A tyrosine set among helical leucines and isoleucines marked the binding site on the target, a DUF2507 domain-containing protein from Ligilactobacillus saerimneri. The starting binder was a helical miniprotein of 75 residues. Every structure and binding outcome below was computed, and none was measured.

Target sequence: MHKELIEQALAHPELGSTLGYELIRDMLLPSIVGEDSNFMYWAGKKLAREIALATDEDIFSFFVAANWGELTRVKSNAHQQKFTLTGPIIALRHQNNSHTPQFLLETGFLAQTIEQQTGLVTEGVLENDTKKNNKISILIQTDPKTPTSDELSPDTTPLAFTALLHPEDK

Starting binder: GSSSSASPSNAINRAIMKLILEELGIPEEVIEEILSEDFLRELVEAVVEYMSSGDSESFEEFFERFLERFRERSS

Predicted starting complex, target first:
Amino acid sequence: MHKELIEQALAHPELGSTLGYELIRDMLLPSIVGEDSNFMYWAGKKLAREIALATDEDIFSFFVAANWGELTRVKSNAHQQKFTLTGPIIALRHQNNSHTPQFLLETGFLAQTIEQQTGLVTEGVLENDTKKNNKISILIQTDPKTPTSDELSPDTTPLAFTALLHPEDK
Amino acid sequence: GSSSSASPSNAINRAIMKLILEELGIPEEVIEEILSEDFLRELVEAVVEYMSSGDSESFEEFFERFLERFRERSS
Repeated sequence: MHKELIEQALAHPELGSTLGYELIRDMLLPSIVGEDSNFMYWAGKKLAREIALATDEDIFSFFVAANWGELTRVKSNAHQQKFTLTGPIIALRHQNNSHTPQFLLETGFLAQTIEQQTGLVTEGVLENDTKKNNKISILIQTDPKTPTSDELSPDTTPLAFTALLHPEDK
Repeated sequence: GSSSSASPSNAINRAIMKLILEELGIPEEVIEEILSEDFLRELVEAVVEYMSSGDSESFEEFFERFLERFRERSS
């Protein structure tokens, strides 16, 4: 049920193109990727390899700019980091996909970004121990004993995303 | 005259969606069509009608019909 998305489109016609991207992601893509539940997670990882965000500030700014929500790190140690994702888009997307959460893109992106920063094999999972309409939790698990082969010869220059948003400050 | 100005959020979302569609093997020509401003705007309007009509048609069937009609008007 995408009623809230439709109501937003009617109330804010200036957002038409932006809402079109959300419709493609939330309505069209599930019909294409159907039973391949891991596709969006791997797509997030590929996106992270191409963007290669430089800092935590870049990660948080990217999430806001991409309309993925407000990302907060709430816990961190050598093996695990826990993040929460909040904001109006989280509630909207959660209600529209009541049987299949559509946050695997964000989860894969975050896991791969952290893997590139640490050089250690890292994966992410959505935590499902709390039903909340406007908040999800992402658990990032890093294996400190398993370095990545990609980090032995990095081919990608990290993107200073925050600086790109404000080019005149240079 | 009026001109549409893309926000930074729109540019980022276009890039994200282009990458996803490329990973699905969608041809470049179709990707450019699907991500055009005209297509997206018309899609939003058509989805509003589709959801309001109470149609038994699946979204996939609706989208294929919509894409065919969009192409006929654009050719």

Binder helix 1 ran past that tyrosine, target Y21, while helices 3 and 4 covered neighboring nonpolar surface. Each mutant was built on and compared with the incumbent, the best design up to that point. Residues belong to the binder unless marked as the target's.

The first mutant was L19E+E37D+E45R. L19 had rested against target K46, L47 and E50, E37 had grazed target S17, and E45 had no lasting contact. The prediction was that these mutations left binding unchanged, so the starting design stayed. E19 formed a salt bridge with target K46 but lay near the like charge of target E50, effects that may have cancelled. D37 hydrogen-bonded to target S17.

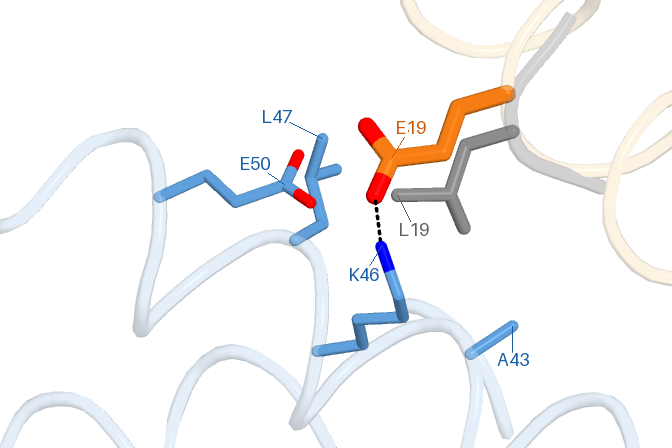
L19E beside target K46, L47 and E50, with the old side chain gray, the new one orange and target residues blue. These views use one predicted model apiece and draw its polar contacts as dashes; only those that persist from model to model count as bonds in the text.

In E23G+L24A+V44I, E23 had formed a salt bridge with target K46, L24 had lain against target I32, V33 and F39, and V44 had met target L19 and L23. Against the target, the mutant was predicted to perform worse than the incumbent. G23 lost the bridge, A24 reached only target F39, and I44 shifted to target L19 and G20. Trimming the end of helix 1 probably cost both charge pairing and nonpolar burial.

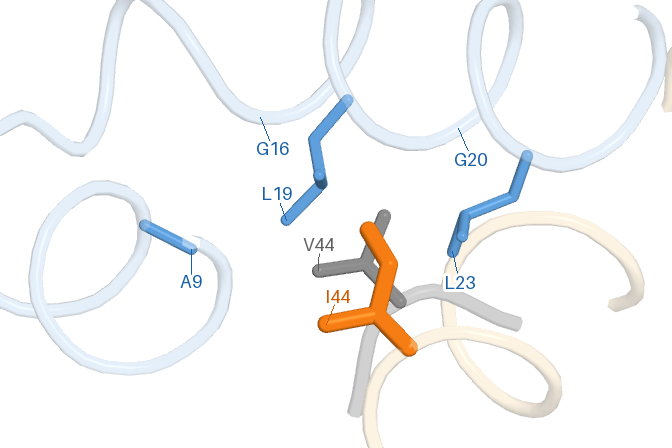
V44I near target L19, G20 and L23.

S9L+I12H+I16M+L35Y replaced a serine hydrogen-bonded to the backbone of target A65, isoleucines contacting target F62, A65, A66 and F161 (I12) and target L47 and W68 (I16), and a leucine beside target Y21. In the model, it performed far worse than the incumbent. L9 lost the hydrogen bond, H12 only skimmed the two alanines, and M16 moved to target F62, while Y35 added target I24. A polar ring in the hydrophobic pocket around position 12 was a plausible cause.

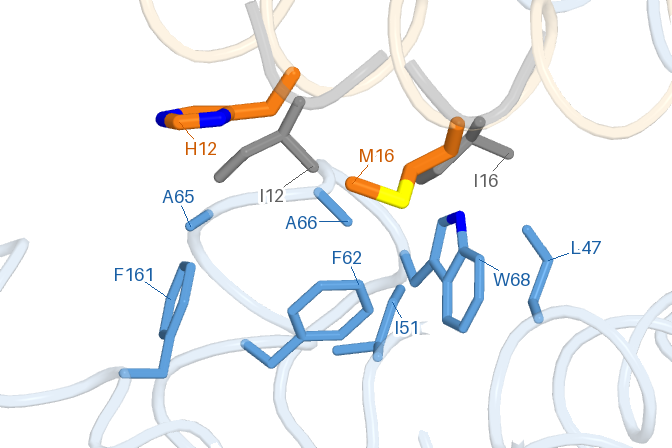
I16M and I12H among target L47, F62, A66, W68 and F161.

Before N13Q+A15M+M17F, N13 had touched target Y21, M17 had touched target R25, and A15 had made no sustained contact. Predicted affinity improved, and the mutant became the incumbent. Q13 spanned target Y21, A66 and N67, M15 reached target I51 and F62, and F17 covered target Y21, I24, R25 and L29. The larger side chains apparently filled vacant space along helix 1, though their separate contributions were unresolved.

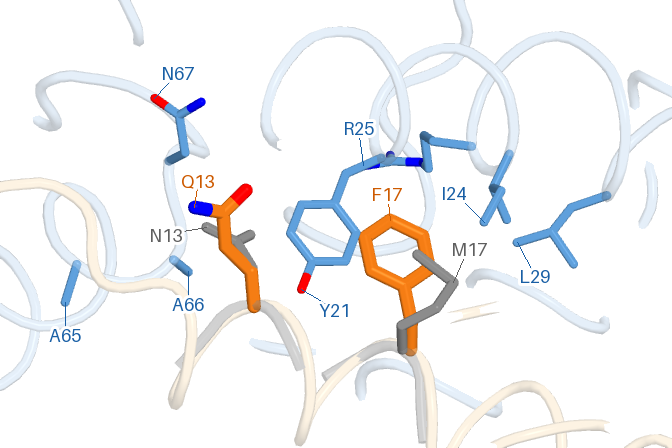
M17F and N13Q with target Y21, I24, R25, L29, A66 and N67.

I12V+I16V+L21F+M51E altered I12 in its pocket, I16 against target L47, F62, A66 and W68, L21 at the margin of target L29, and M51 beside target H2. The model expected binding to rise, and all four mutations were carried forward. V12 kept the pocket contacts, V16 retained target W68, F21 engaged target I24 and L29, and E51 met target M1. The new ring may have buried more nonpolar surface while the valines eased the fit.

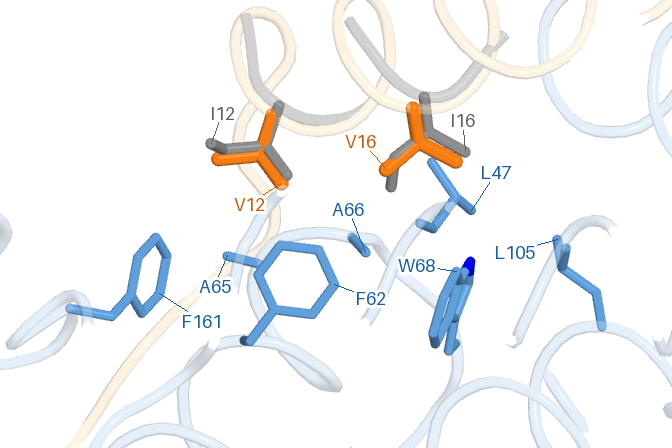
I12V and I16V near target F62, A65, A66, W68 and F161.

Q13Y+I20Q+E23Q+V44Q changed Q13 between target Y21, A66 and N67, I20 against target L29 and L105, E23 at its salt bridge, and V44 against target L19 and L23. The prediction was that binding weakened greatly. The mutant could not be placed reliably on the target, so its contacts were unknown. Polar amides at two hydrophobic positions, a lost charge and a bulky ring at 13 could each have contributed.

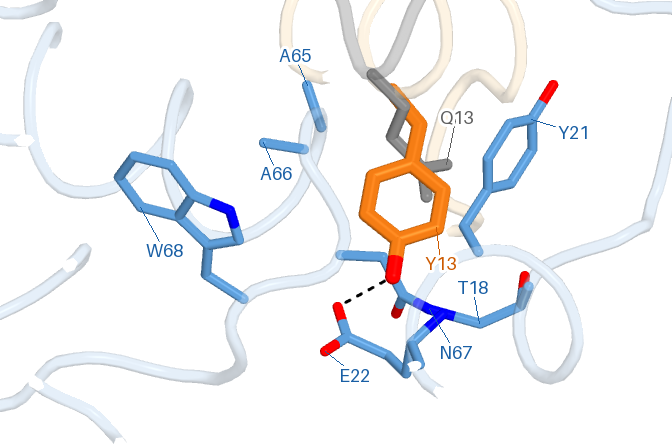
Q13Y with target Y21, A66 and N67.

In L24R+E60M, L24 had contacted target I32, V33 and F39, and E60 had leaned on target S31. The mutant was expected to perform worse than the incumbent. R24 kept target F39 and hydrogen-bonded to the backbone of target I32, while M60 lost contact. The hydrogen bond probably did not repay placing a charge on a hydrophobic patch.

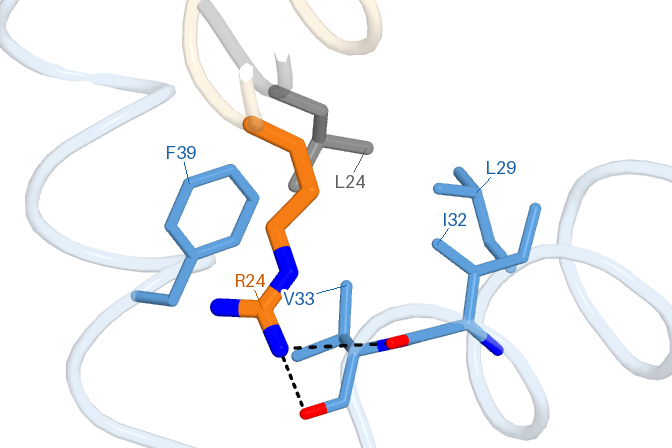
L24R beside target I32, V33 and F39.

V47I+F63G replaced a valine touching target L23 and a phenylalanine resting on target L28. It performed worse than the incumbent in the computed comparison. I47 extended to target M1 and I6, but G63 hardly reached target M27, L28 and S31. Glycine removed a large nonpolar side chain and tends to destabilize helices, which may have outweighed any gain.

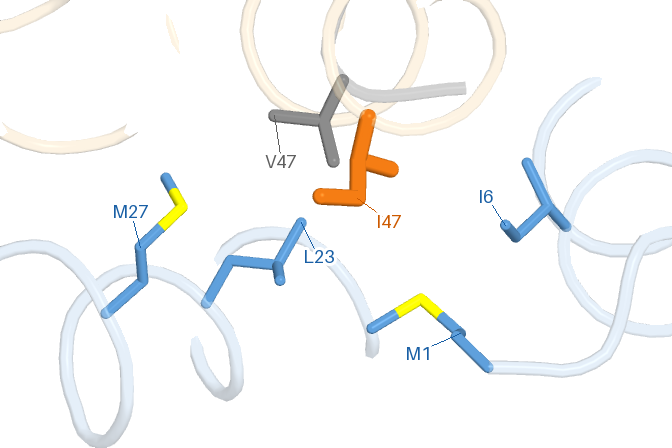
V47I with target M1, I6 and L23.

Before S7G+P8R+M15E+F17L, S7 had brushed target V64 and A65, P8 had met target N67, M15 had lightly touched target I51 and F62, and F17 had covered target Y21, I24, R25 and L29. Predicted affinity was reduced. G7 lost contact, R8 moved to target L164, L165 and P167, E15 lay against target F161, and L17 kept only target Y21 and I24. Losing the ring and bringing charges onto nonpolar surface were both possible causes.

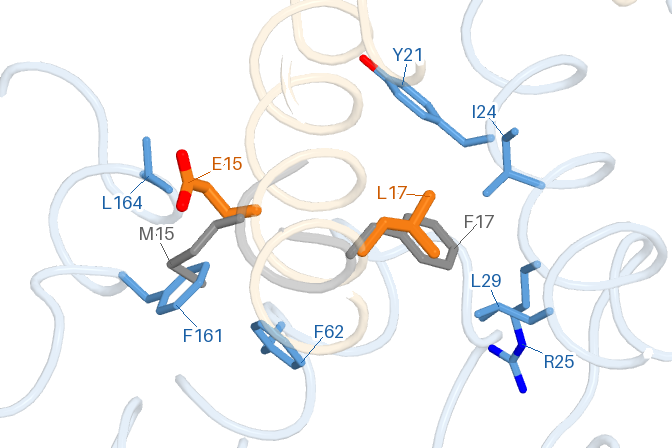
F17L and M15E near target Y21, I24, R25, L29 and F161.

A6R+F21W+L24N+L43F changed A6 beside target V64, F21 against target I24 and L29, L24 on its hydrophobic patch, and L43 against target L23. The model expected binding to fall sharply. R6 lost contact and N24 lost target I32, although W21 added target L28 and I32, and F43 added target I24. Asparagine likely suited the patch poorly, and the larger rings may have displaced neighbors, since F17 lost target L29.

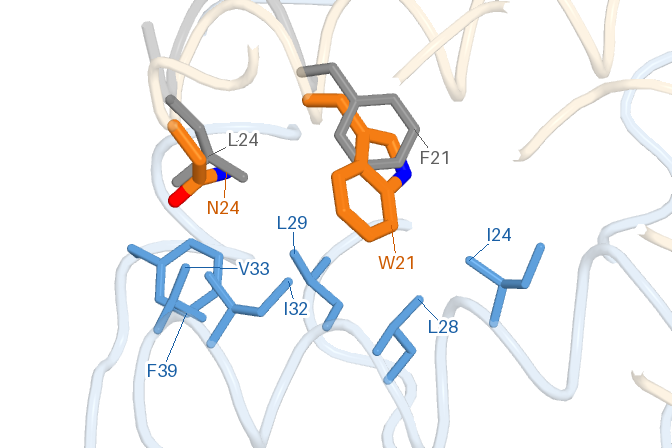
F21W and L24N with target I24, L28, L29, I32, V33 and F39.

S7G+F17Y revisited the serine skirting target V64 and A65 and the ring over target Y21, I24, R25 and L29. Binding was predicted to be essentially unchanged, and the incumbent was kept. Both new residues preserved the old contacts. This suggested that position 17 accepted either aromatic ring, and that S7G was unlikely to explain the earlier decline.

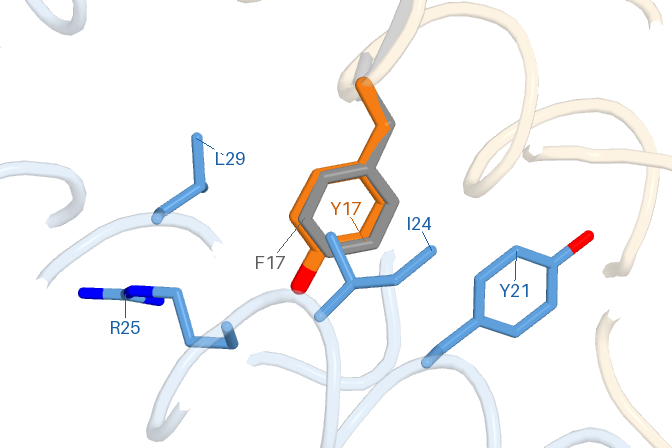
F17Y against target Y21, I24, R25 and L29.

In R14K+F66L, R14 had lain against target Y21, and F66 had no persistent target contact. The mutant was predicted to perform better than the incumbent and replaced it. K14 only grazed target Y21, and L66 stayed off the interface. Elsewhere, N10 gained a hydrogen bond to target Y21 and F21 reached target L28, but L24, L40 and V44 lost some packing. The contacts did not clearly explain the gain.

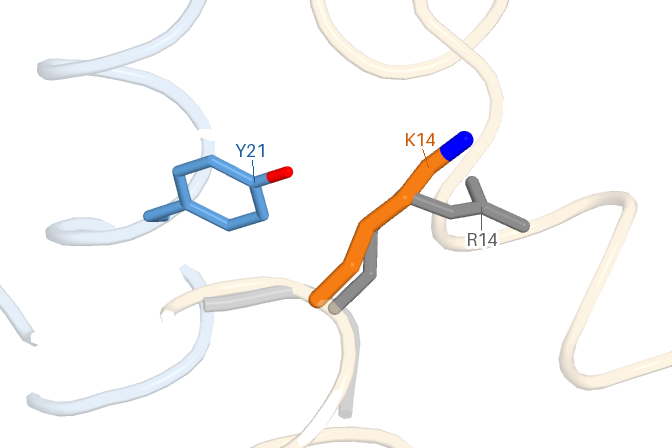
R14K beside target Y21.

L19V+R41K+S75N altered L19 against target L47, R41 at the edge of target L10, and S75, which lay off the interface. In the model, it performed on par with the incumbent and was not retained. V19 touched target K46 and L47, K41 settled against target L10, and N75 remained free. Having accepted both glutamate and valine, position 19 appeared to be a tolerant rim site.

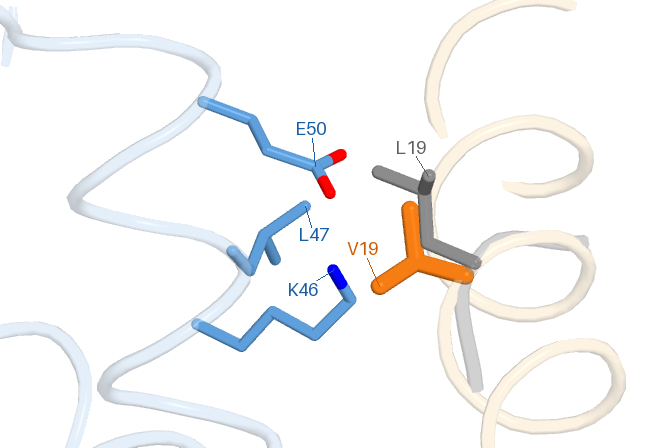
L19V near target K46, L47 and E50.

Before Q13A+L40I+F59E, Q13 had spanned target Y21, A66 and N67, L40 had contacted target G20 and Y21, and F59 had covered target M27 and L28. Predicted affinity was greatly reduced. I40 added target I24, but A13 kept only target A66, E59 left the target, and the loop contacts of P8 and S9 disappeared. The binder had probably lost anchors on both helix 1 and helix 4.

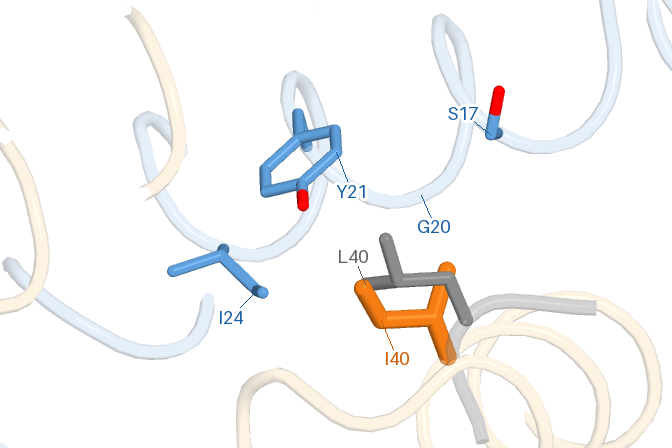
L40I with target G20, Y21 and I24.

M15Q+V16Y+E60Y replaced M15 against target I51 and F62, V16 against target L47 and W68, and E60, which had skimmed target S31 and I32. The model expected binding to hold, and the incumbent stayed. Y16 hydrogen-bonded to target W68 and added target A66 and L105, Q15 moved to target F161, and Y60 met target I32. Position 16 evidently had room for a ring, but the loss of N10's hydrogen bond and M15's original packing may have offset the gains.

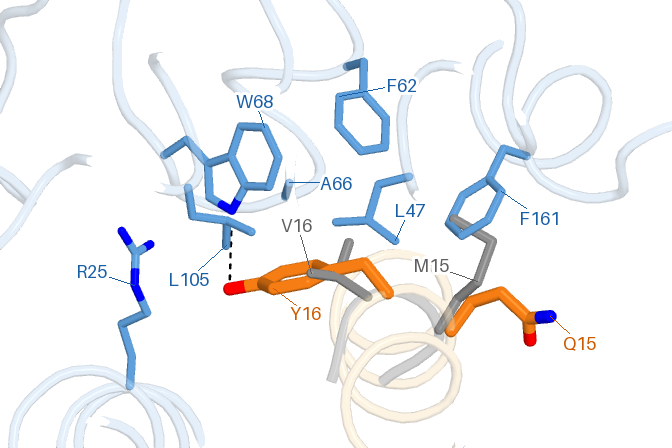
V16Y and M15Q among target L47, F62, A66, W68, L105 and F161.

Q13R+F17R+E37Y changed the glutamine and phenylalanine that both contacted target Y21, along with a glutamate loosely touching target S17. The prediction was a large weakening of binding. No dependable bound arrangement emerged. The arginines would have brought positive charge onto a largely nonpolar surface near target R25, making repulsion and lost aromatic packing plausible causes.

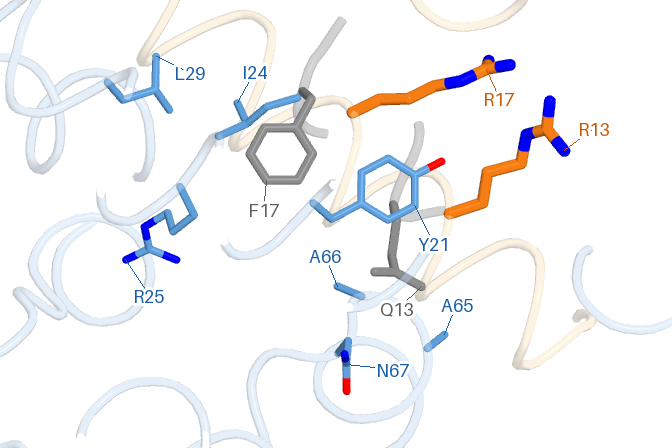
Q13R and F17R, laid onto the earlier design's pose, near target Y21, I24, R25 and L29.

In V12K+E23D+L35F+L40N, V12 had filled the pocket at target F62 and F161, E23 had contacted target F39 and K46, L35 had brushed target Y21 and I24, and L40 had met target G20 and Y21. The mutant was expected to perform worse than the incumbent. K12 lost target F62, and the P8 and S9 contacts vanished. D23 kept the salt bridge but lost target F39, F35 packed more closely, and N40 turned to hydrogen-bond with the backbone of target S17. Polar groups at 12 and 40 probably fitted their nonpolar surroundings poorly.

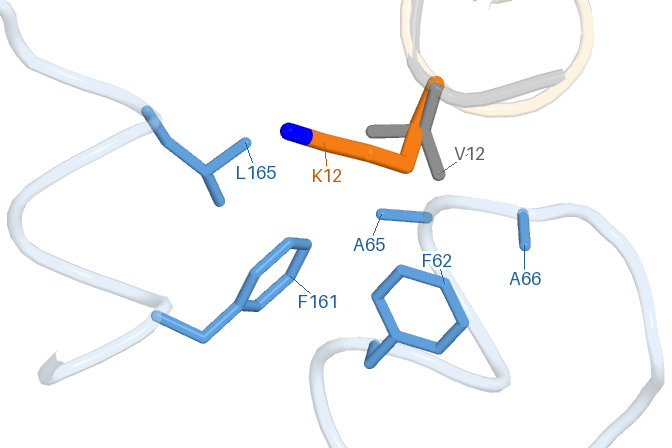
V12K with target F62, A65, A66 and F161.

The best design overall was the R14K+F66L mutant, which also carried N13Q+A15M+M17F and I12V+I16V+L21F+M51E. It was predicted to bind far better than the starting design, through a confidently modelled interface.

Final binder: GSSSSASPSNAVQKMVFKLIFEELGIPEEVIEEILSEDFLRELVEAVVEYESSGDSESFEEFFERLLERFRERSS

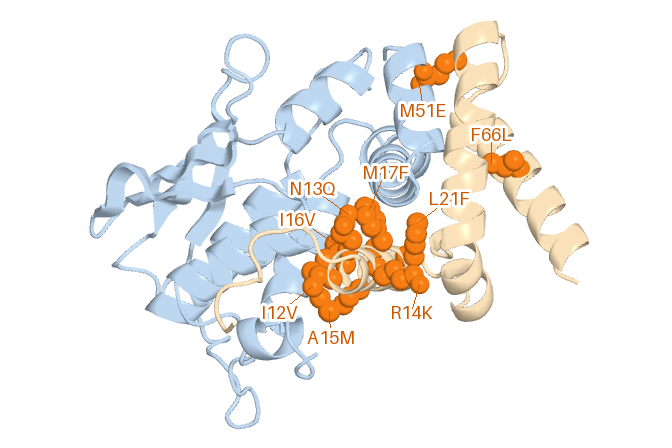
The final complex, with the target pale blue, the binder pale orange and side chains that differ from the start as orange spheres.

The predictions favored a largely hydrophobic face on helix 1, although mutations always came in groups and individual preferences remained inferences. That face had valine or isoleucine at 12 in the pocket at target F62 and F161, phenylalanine or tyrosine at 17 over target Y21 and I24, isoleucine at 20, phenylalanine at 21 against target L28 and L29, and leucine at 24 against target I32 and F39. Glutamine at 13, between target Y21 and N67, and glutamate at 23, paired with target K46, were the favored polar partners. Nonpolar L40, V44 and V47 and aromatic F59 and F63 completed the interface, while positions 7, 15, 16 and 19 allowed some variation. The predictions argued against polar or charged residues at 12, 20, 24 and 40, arginines near target R25, and removal of the rings at 17, 59 and 63.